Researcher: The target is the recombinase zinc beta ribbon domain-containing protein from Micromonosporaceae.

Target sequence: MGIMVTAQPRGSRSDPYFLRGLLYCGERRLVPVYSARSARYYACPNLRCRRLLVLAEEIEQLVWGRYVQLNADAADTVSRDRRRDALLTVLQGVRIGASLNDLDFSWRD

Starting minibinder sequence: SMSELEVAKWALDTAEKMPDVKDAVEEIERKVPDLPSSIKNAIDVFKEKGDDDQFLAALEYYLSQLQ

Computed backbone of the complex, before any changes:
């Protein structure tokens, strides 16, 4: 039996961008920036967007923190690489307003 | 004069070569008085936040979308 390799980060379970496809700036869905830089970013595809880049770790901490606040029991058993799966069960998306202090969560159900 | 792609490549190269992005921004604004709006926006964000890495990341992302 060989070791299962999850070496492709883009879209895989090991992809650190666990909010991919869930973040919005206005009507535009943000996309991961896969680059060699140490900091990770979600980016707006509208190149005229005044925000353009959102620091991935910051928005990820804010969104996960909200999930934990609302789903404390479920969150206790979720490892970091399973956060996306957990979020997808309850979250349709997050719209970022004027700043990262202005998040509009669209919850399922 | 320079195309949007040529400006983006030159701006990123300039910012990577200089020790401080603040100095690179001054050079970019001096050399190219009619900058593409995306680069103007990246400069405005840099002047507000002072984040060198984020400025470089913004130019890199912009360039990747032009190619």
């Amino acid at each position: 039996m060989g070791i299962m390799v999850t070496a492709q980060p883009r879209g895989s379970r090991s992809d650190p961008y666990f909010l991919r496809g869930l973040l919005y700036c206005g009507e535009r869905r943000l996309v991961p920036v896969y680059s060699a830089r140490s900091a990770r970013y979600y980016a707006c595809p509208n190149l005229r967007c005044r925000r353009l880049l959102v620091l991935a770790e910051e928005i990820e901490q804010l969104v996960w923190g909200r999930y934990v606040q609302l789903n404390a029991d479920a969150a206790d058993t979720v490892s970091r690489d399973r956060r996306r799966d957990a979020l997808l069960t309850v979250l349709q998306g997050v719209r970022i307003g004027a700043s990262l202090n202005d998040l509009d969560f669209s919850w399922r159900d | 004069s320079m195309s949007e792609l040529e400006v983006a490549k030159w701006a990123l190269d300039t910012a990577e070569k200089m020790p401080d992005v603040k100095d690179a921004v001054e050079e970019i604004e001096r050399k190219v008085p009619d900058l593409p709006s995306s680069i103007k926006n990246a400069i405005d964000v840099f002047k507000e936040k002072g984040d060198d890495d984020q400025f470089l990341a913004a130019l890199e992302y912009y360039l990747s979308q032009l190619q």

All structures and changes in binding here are computed predictions, unconfirmed by measurement.

In the first trial, is L5K/A11V/N41I in the binder likely to harm binding?

Modeller: No, it is predicted to help greatly, and becomes the parent sequence. On binder helix 3, N41 hydrogen-bonded to the target's C49 backbone and lay against R50. Isoleucine gives up that bond but rests against both R48 and R50, whose long arginine stems can accommodate a hydrophobic neighbour. Binder A42, V45 and A58 also gather around target L52, while binder Y61 loses that residue and its bond to the target's C44 backbone. Positions 5 and 11, on helix 1, make no lasting target contact, and this trial cannot apportion the credit.

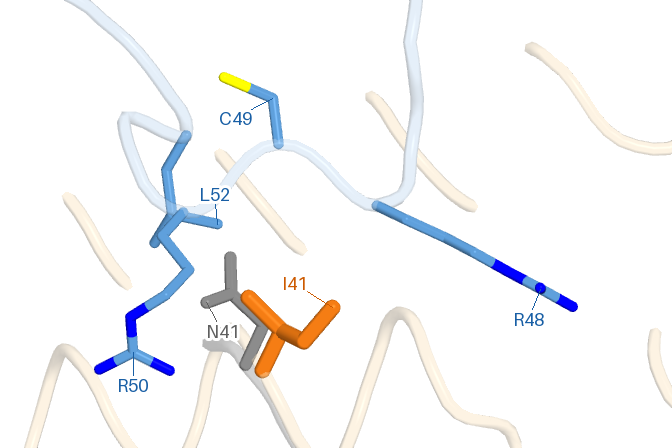
N41I beside target R48, C49, R50 and L52, with the old side chain gray, the new one orange and target residues blue. Only one of the repeated predictions is pictured each time, with dashes for its possible hydrogen bonds; the text goes by what most predictions agree on, which may be fewer bonds.

Researcher: Could I41R/D44E/L56F give the binder a tighter hold?

Modeller: No, the predicted hold is far looser, with no reliable placement on the target. In the parent sequence, D44 forms a salt bridge with target R50, and L56, on helix 4, leans on target R37. Arginine at 41 may be repelled by the target's arginines, but the other mutations could also contribute.

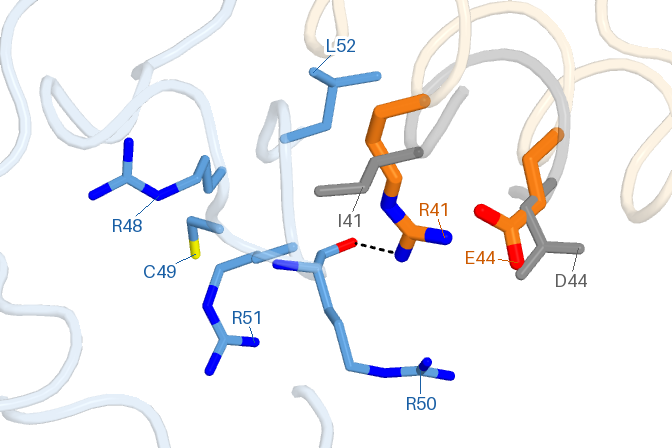
I41R and D44E near target R48, R50 and L52.

Researcher: Does I41V/D53N/L56I impair binding?

Modeller: Yes, severely in the prediction. The shorter valine keeps target R50 but loses R48. Binder D53 paired with target R37 and hydrogen-bonded to target Y41, whereas neutral asparagine only grazes Y41. Isoleucine at 56 scarcely reaches R37. Both helices lose contacts, so no single mutation can be blamed.

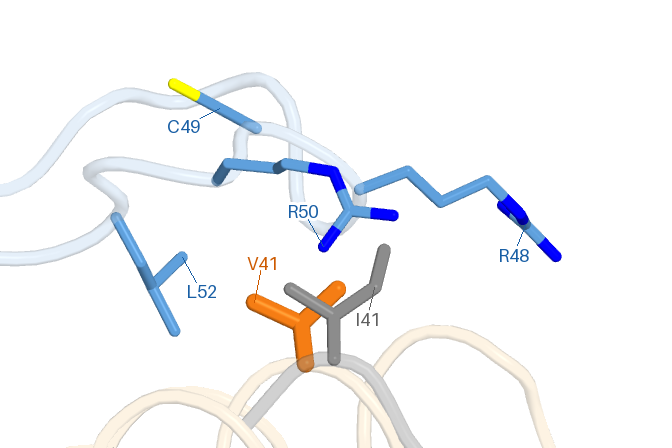
I41V beside target R48, C49 and R50.

Researcher: If we introduce S64R, should we expect improvement?

Modeller: No, expect no meaningful change. Serine here on helix 4 has no steady partner, while arginine reaches the backbone of target Y34. That added hydrogen bond apparently brings little by itself, and the parent sequence stays.

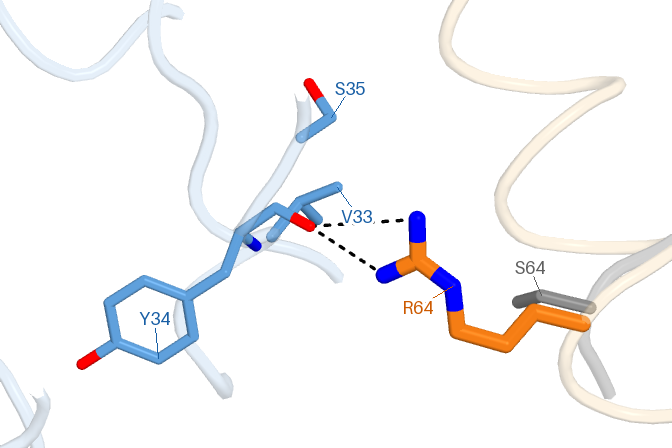
S64R near target V33, Y34 and S35.

Researcher: Is Y61L/Y62R/Q65E likely to be harmful?

Modeller: Yes, likely very harmful, and the complex can no longer be modelled with confidence. Binder Y61 covered target V33, A43 and L47, with binder Y62 and Q65 also against L47. Shrinking the aromatic side chain and adding charges probably suits this hydrophobic patch poorly.

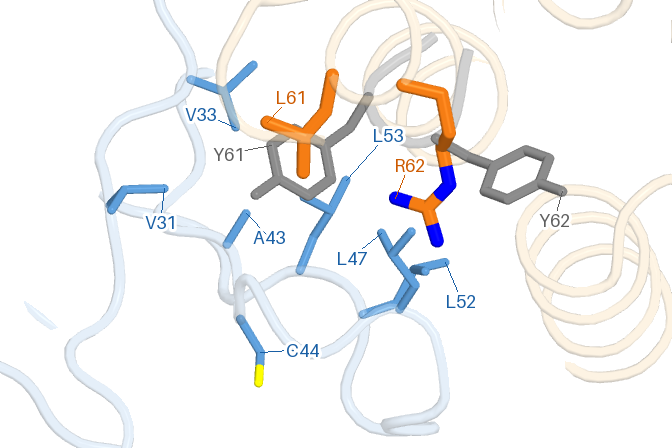
Y61L and Y62R by target V33, A43, L47 and L52.

Researcher: Could the reversion I41N alone tighten the hold?

Modeller: No, a looser hold is predicted. Asparagine hydrogen-bonds to target R50 and the C49 backbone, and binder Y61 regains its bond to target C44, but the packing on target R48 goes. In this sequence, isoleucine's nonpolar contact seems worth more than those bonds.

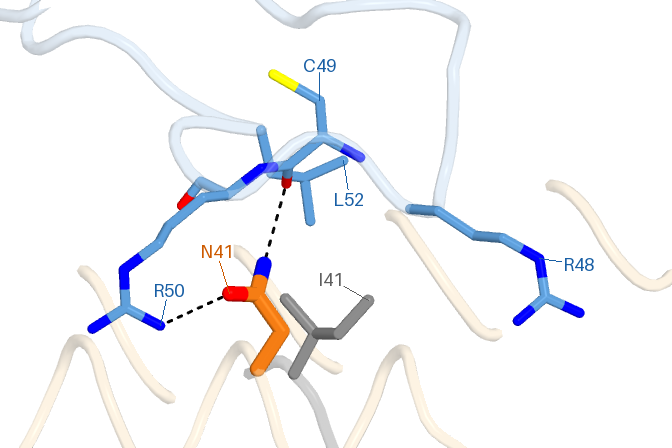
I41N beside target R48, C49 and R50.

Researcher: Does V11A/I41N/Q54K impair binding?

Modeller: Yes, predicted binding declines. Position 11 stays clear of the target, and N41 trades isoleucine's packing on target R50 for hydrogen bonds to it and to the L47 and C49 backbone. K54 keeps glutamine's contacts with target Y41 and L53 and adds packing on L52 and L53. However, binder S38 and Q65 let go of target L47. The contacts don't single out a cause.

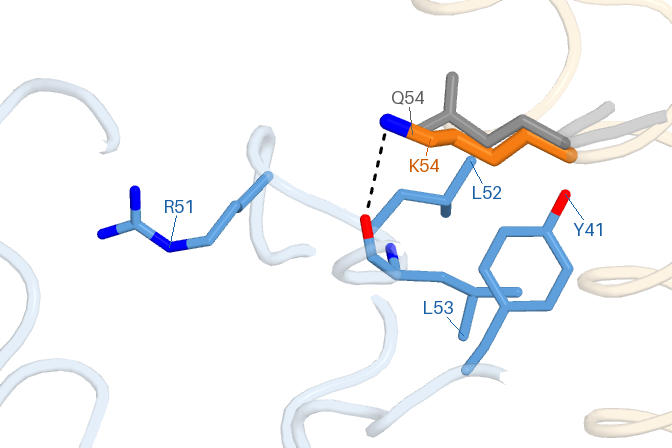
Q54K among target Y41, L52 and L53.

Researcher: Should we expect the binder to improve with Y62V?

Modeller: Yes, improvement is expected, and this becomes the parent sequence. Tyrosine lay against target L47, while valine only brushes L47 and L52. Binder Y61 now packs against target C44 and bonds to its backbone, and binder V45 meets target R50, although some contacts go, including binder D44's salt bridge. The smaller side chain may let its neighbours settle better.

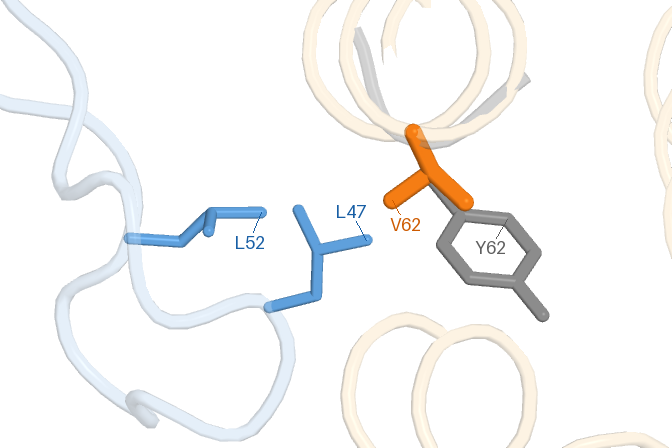
Y62V near target L47 and L52.

Researcher: With V62 in place, is I41N likely to be harmful?

Modeller: Yes, likely very harmful. Asparagine touches target R48 and bonds to the C49 backbone, but neither it nor binder V45 now packs against target R50. A new salt bridge from binder E16 to target R37 apparently cannot compensate.

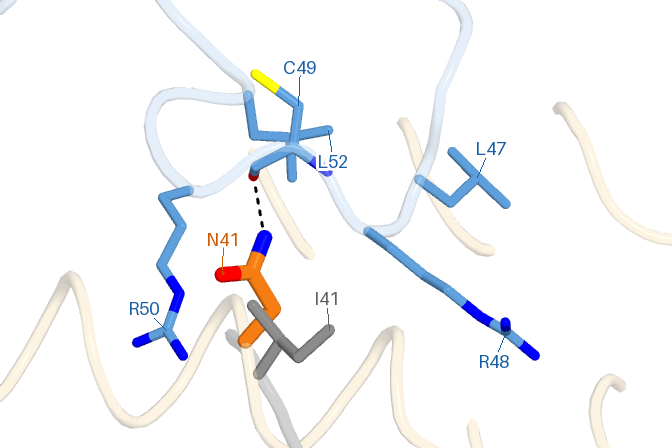
I41N among target L47, R48, C49 and R50.

Researcher: Could E48D give a tighter hold?

Modeller: No, the modelled hold is looser. Binder E48, on helix 3, forms a salt bridge with target R50. Aspartate has the same charge but is one carbon shorter and finds no steady partner, which suggests that reach matters. Binder V45 also loses R50.

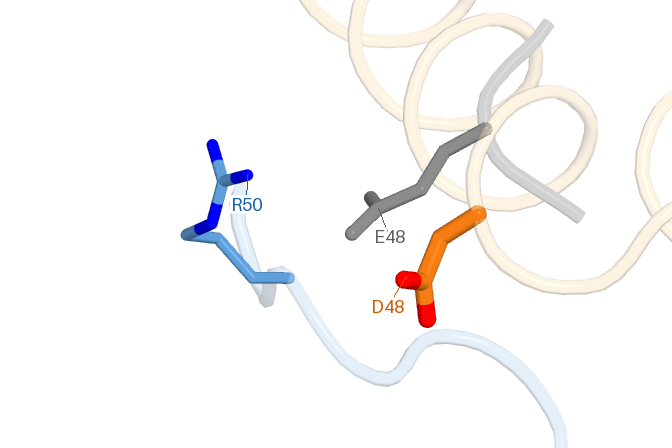
E48D near target R50.

Researcher: Does K5L/I41N/S64R impair binding?

Modeller: Yes, the prediction is much worse. Position 5 remains out of contact. N41 bonds to the target's C49 backbone but lacks isoleucine's packing on R48 and R50. R64 reaches the target's Y34 backbone, yet sits near target R10, a like charge. Since I41N alone is already very costly, the other mutations need not be responsible.

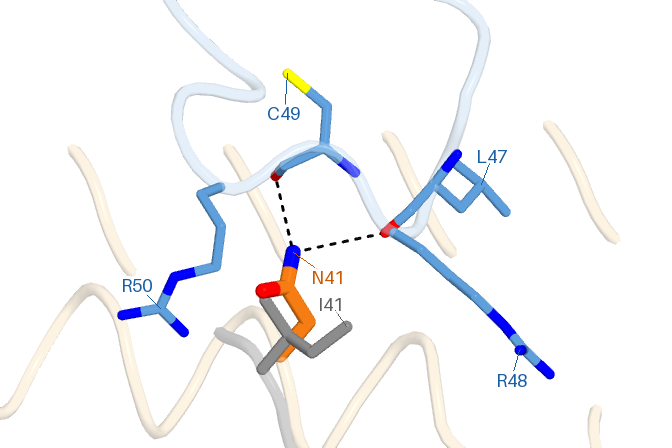
I41N near target R48, C49 and R50.

Researcher: If we introduce only V11A, should we expect improvement?

Modeller: No, expect a decline. Neither side chain makes lasting contact with the target. Binder S38 loses target L47 as binder V62 gains it, and binder V45 loses target R50. Any effect is presumably indirect, perhaps through how the binder's helices sit together.

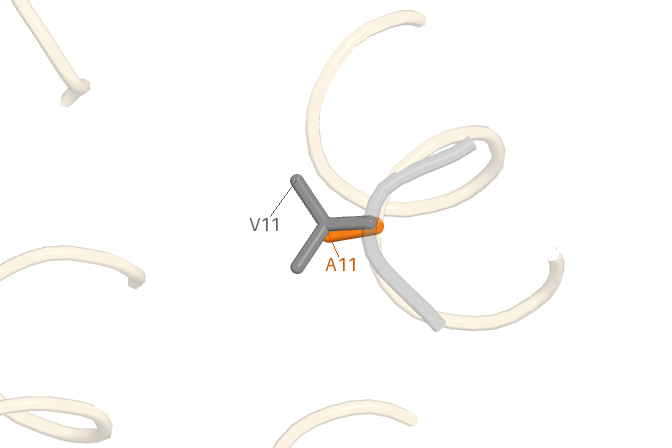
V11A, with no target residue close enough to be drawn.

Researcher: Is D44V/V45S/L66N likely to be harmful?

Modeller: Yes, likely very harmful. Binder V45 rested on target R50, D44 grazed it, and L66 grazed target L47. None of the replacements keeps a steady contact. Binder E48 also loses its salt bridge to R50, and binder S37 its bond to target R48, suggesting that helix 3 loosens from this loop.

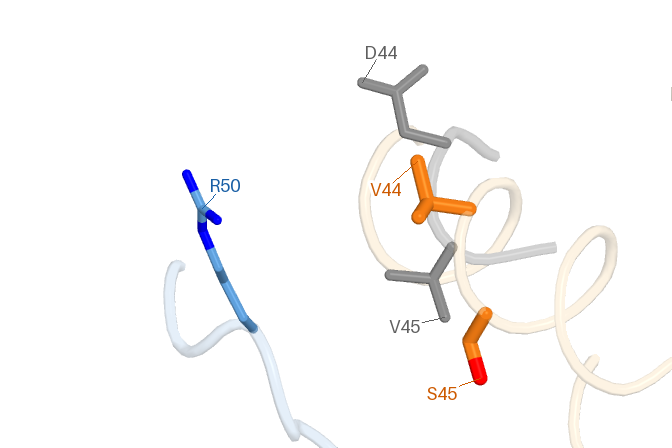
V45S and D44V near target R50.

Researcher: Could S38M/I41L/E60H tighten the hold?

Modeller: No, a far looser hold is predicted, with no dependable binding arrangement. Binder S38 sat against target L47, I41 against target R48 and R50, and E60 formed a salt bridge with target R37. Histidine removes that negative charge, while methionine and leucine reshape helix 3's surface. Any of these could matter.

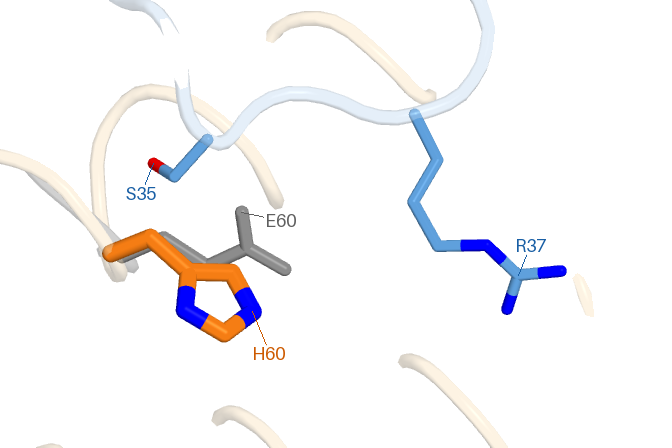
E60H near target S35 and R37.

Researcher: Does D53Y/A57Y/A58M impair binding?

Modeller: Yes, heavily in the prediction, and where the binder sits becomes uncertain. Binder A57 and A58 fit against the target's strand residues Y41 and L53, respectively. Bulky replacements probably crowd that face, while D53Y removes the acid that engaged target R37 and Y41.

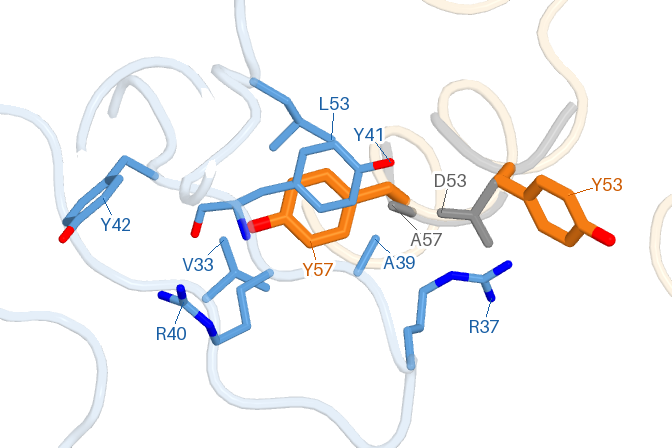
A57Y and D53Y near target R37, Y41 and L53, with the variant laid onto the earlier design's pose.

Researcher: Should we expect improvement from V11A/I41N/S64R?

Modeller: Yes, improvement is expected, making this the parent sequence. A11 stays out of contact. N41 keeps the packing on target R50 and now bonds to the R48 backbone, while R64 adds its bond to the target's Y34 backbone. Binder E4 gains a salt bridge with target R48, and binder L66 settles on target L47, though binder V45 and E48 lose R50. None of these mutations helped alone, so the gain seems to depend on the combination, which the contacts only partly explain.

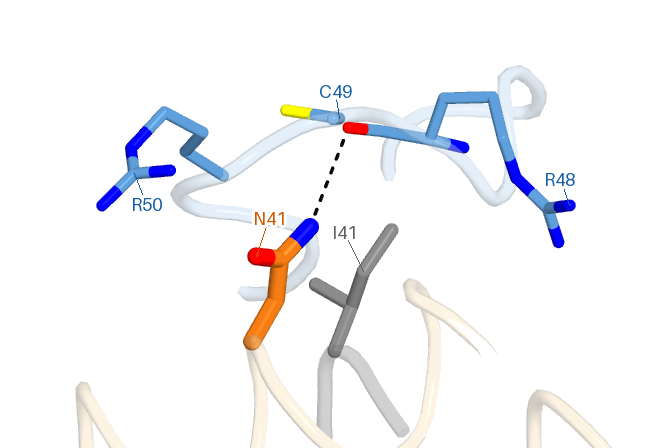
I41N beside target R48, C49 and R50.

Researcher: Is N41Q/R64M/L66F likely to be harmful?

Modeller: Yes, likely very harmful, leaving no trustworthy model of the complex. Glutamine lengthens the side chain that bonded to the target's R48 backbone, methionine cannot make arginine's bond to target Y34, and phenylalanine adds bulk where leucine met target L47. Their separate effects are unknown.

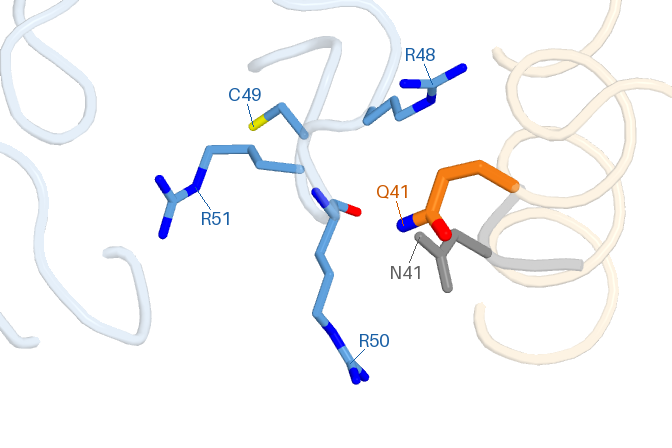
N41Q near target R48, C49 and R50.

Researcher: Could D53E/L56P/R64W give a tighter hold?

Modeller: No, the predicted hold is far looser, and the binder shifts. Despite keeping its charge, E53 loses target R37 and hardly touches target Y41. Proline loses leucine's contact with R37 and may distort helix 4. Tryptophan exchanges the bond to target Y34 for packing on target M4, and binder E4 and N41 lose their links to target R48.

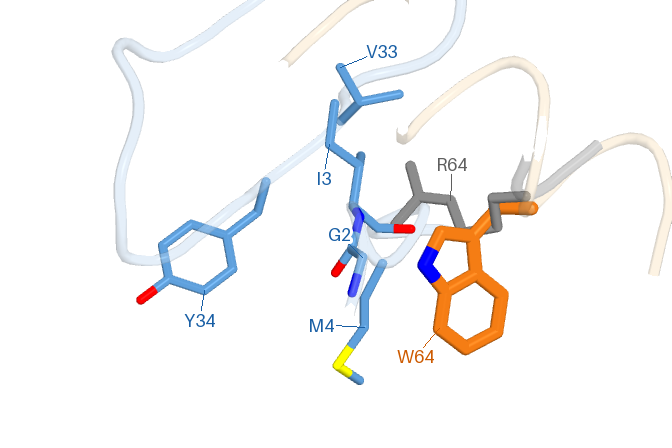
R64W near target M4, V33 and Y34.

Researcher: Which design comes out best overall?

Modeller: The parent sequence from the V11A/I41N/S64R trial, with a confidently modelled interface and far better predicted binding than the start. With positions 11 and 41 reverted, its net mutations are L5K/Y62V/S64R.

Final sequence: SMSEKEVAKWALDTAEKMPDVKDAVEEIERKVPDLPSSIKNAIDVFKEKGDDDQFLAALEYVLRQLQ

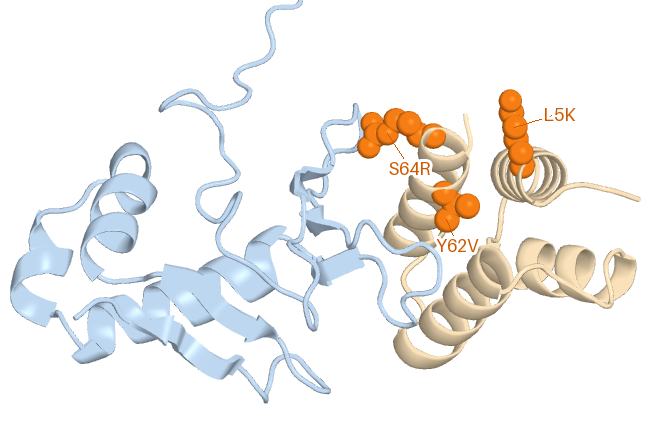
The final complex, with the target pale blue, the binder pale orange and side chains that differ from the start as orange spheres.

Researcher: What does this target want from a binder?

Modeller: The predictions favor an interface carried mainly by binder helix 4. Aromatic Y61 covers target V33, A43, L47, L52 and L53 and bonds to the C44 backbone. Small alanines at 57 and 58 fit against the strands, with binder Q54 beside target Y41. Acidic D53 and E60, together with L56, surround target R37. Valine beats tyrosine at 62, Q65 and L66 rest on target L47, and R64 reaches the target's Y34 backbone. Much of this rests on contacts and grouped mutations, so individual requirements are tentative.

At the target's R48 to R50 loop, binder position 41 depends on context. Isoleucine wins in the direct comparisons, but asparagine serves in the best design, alongside A11 and R64, with binder E4 and S37 also engaging target R48.

The predictions argue against shortening binder E48 where it reaches target R50, and against combinations that remove the acids facing target R37, enlarge positions 57 and 58, put proline in helix 4, or replace Y61 while adding charge to the hydrophobic patch. They also caution against judging a mutation by its added hydrogen bonds alone.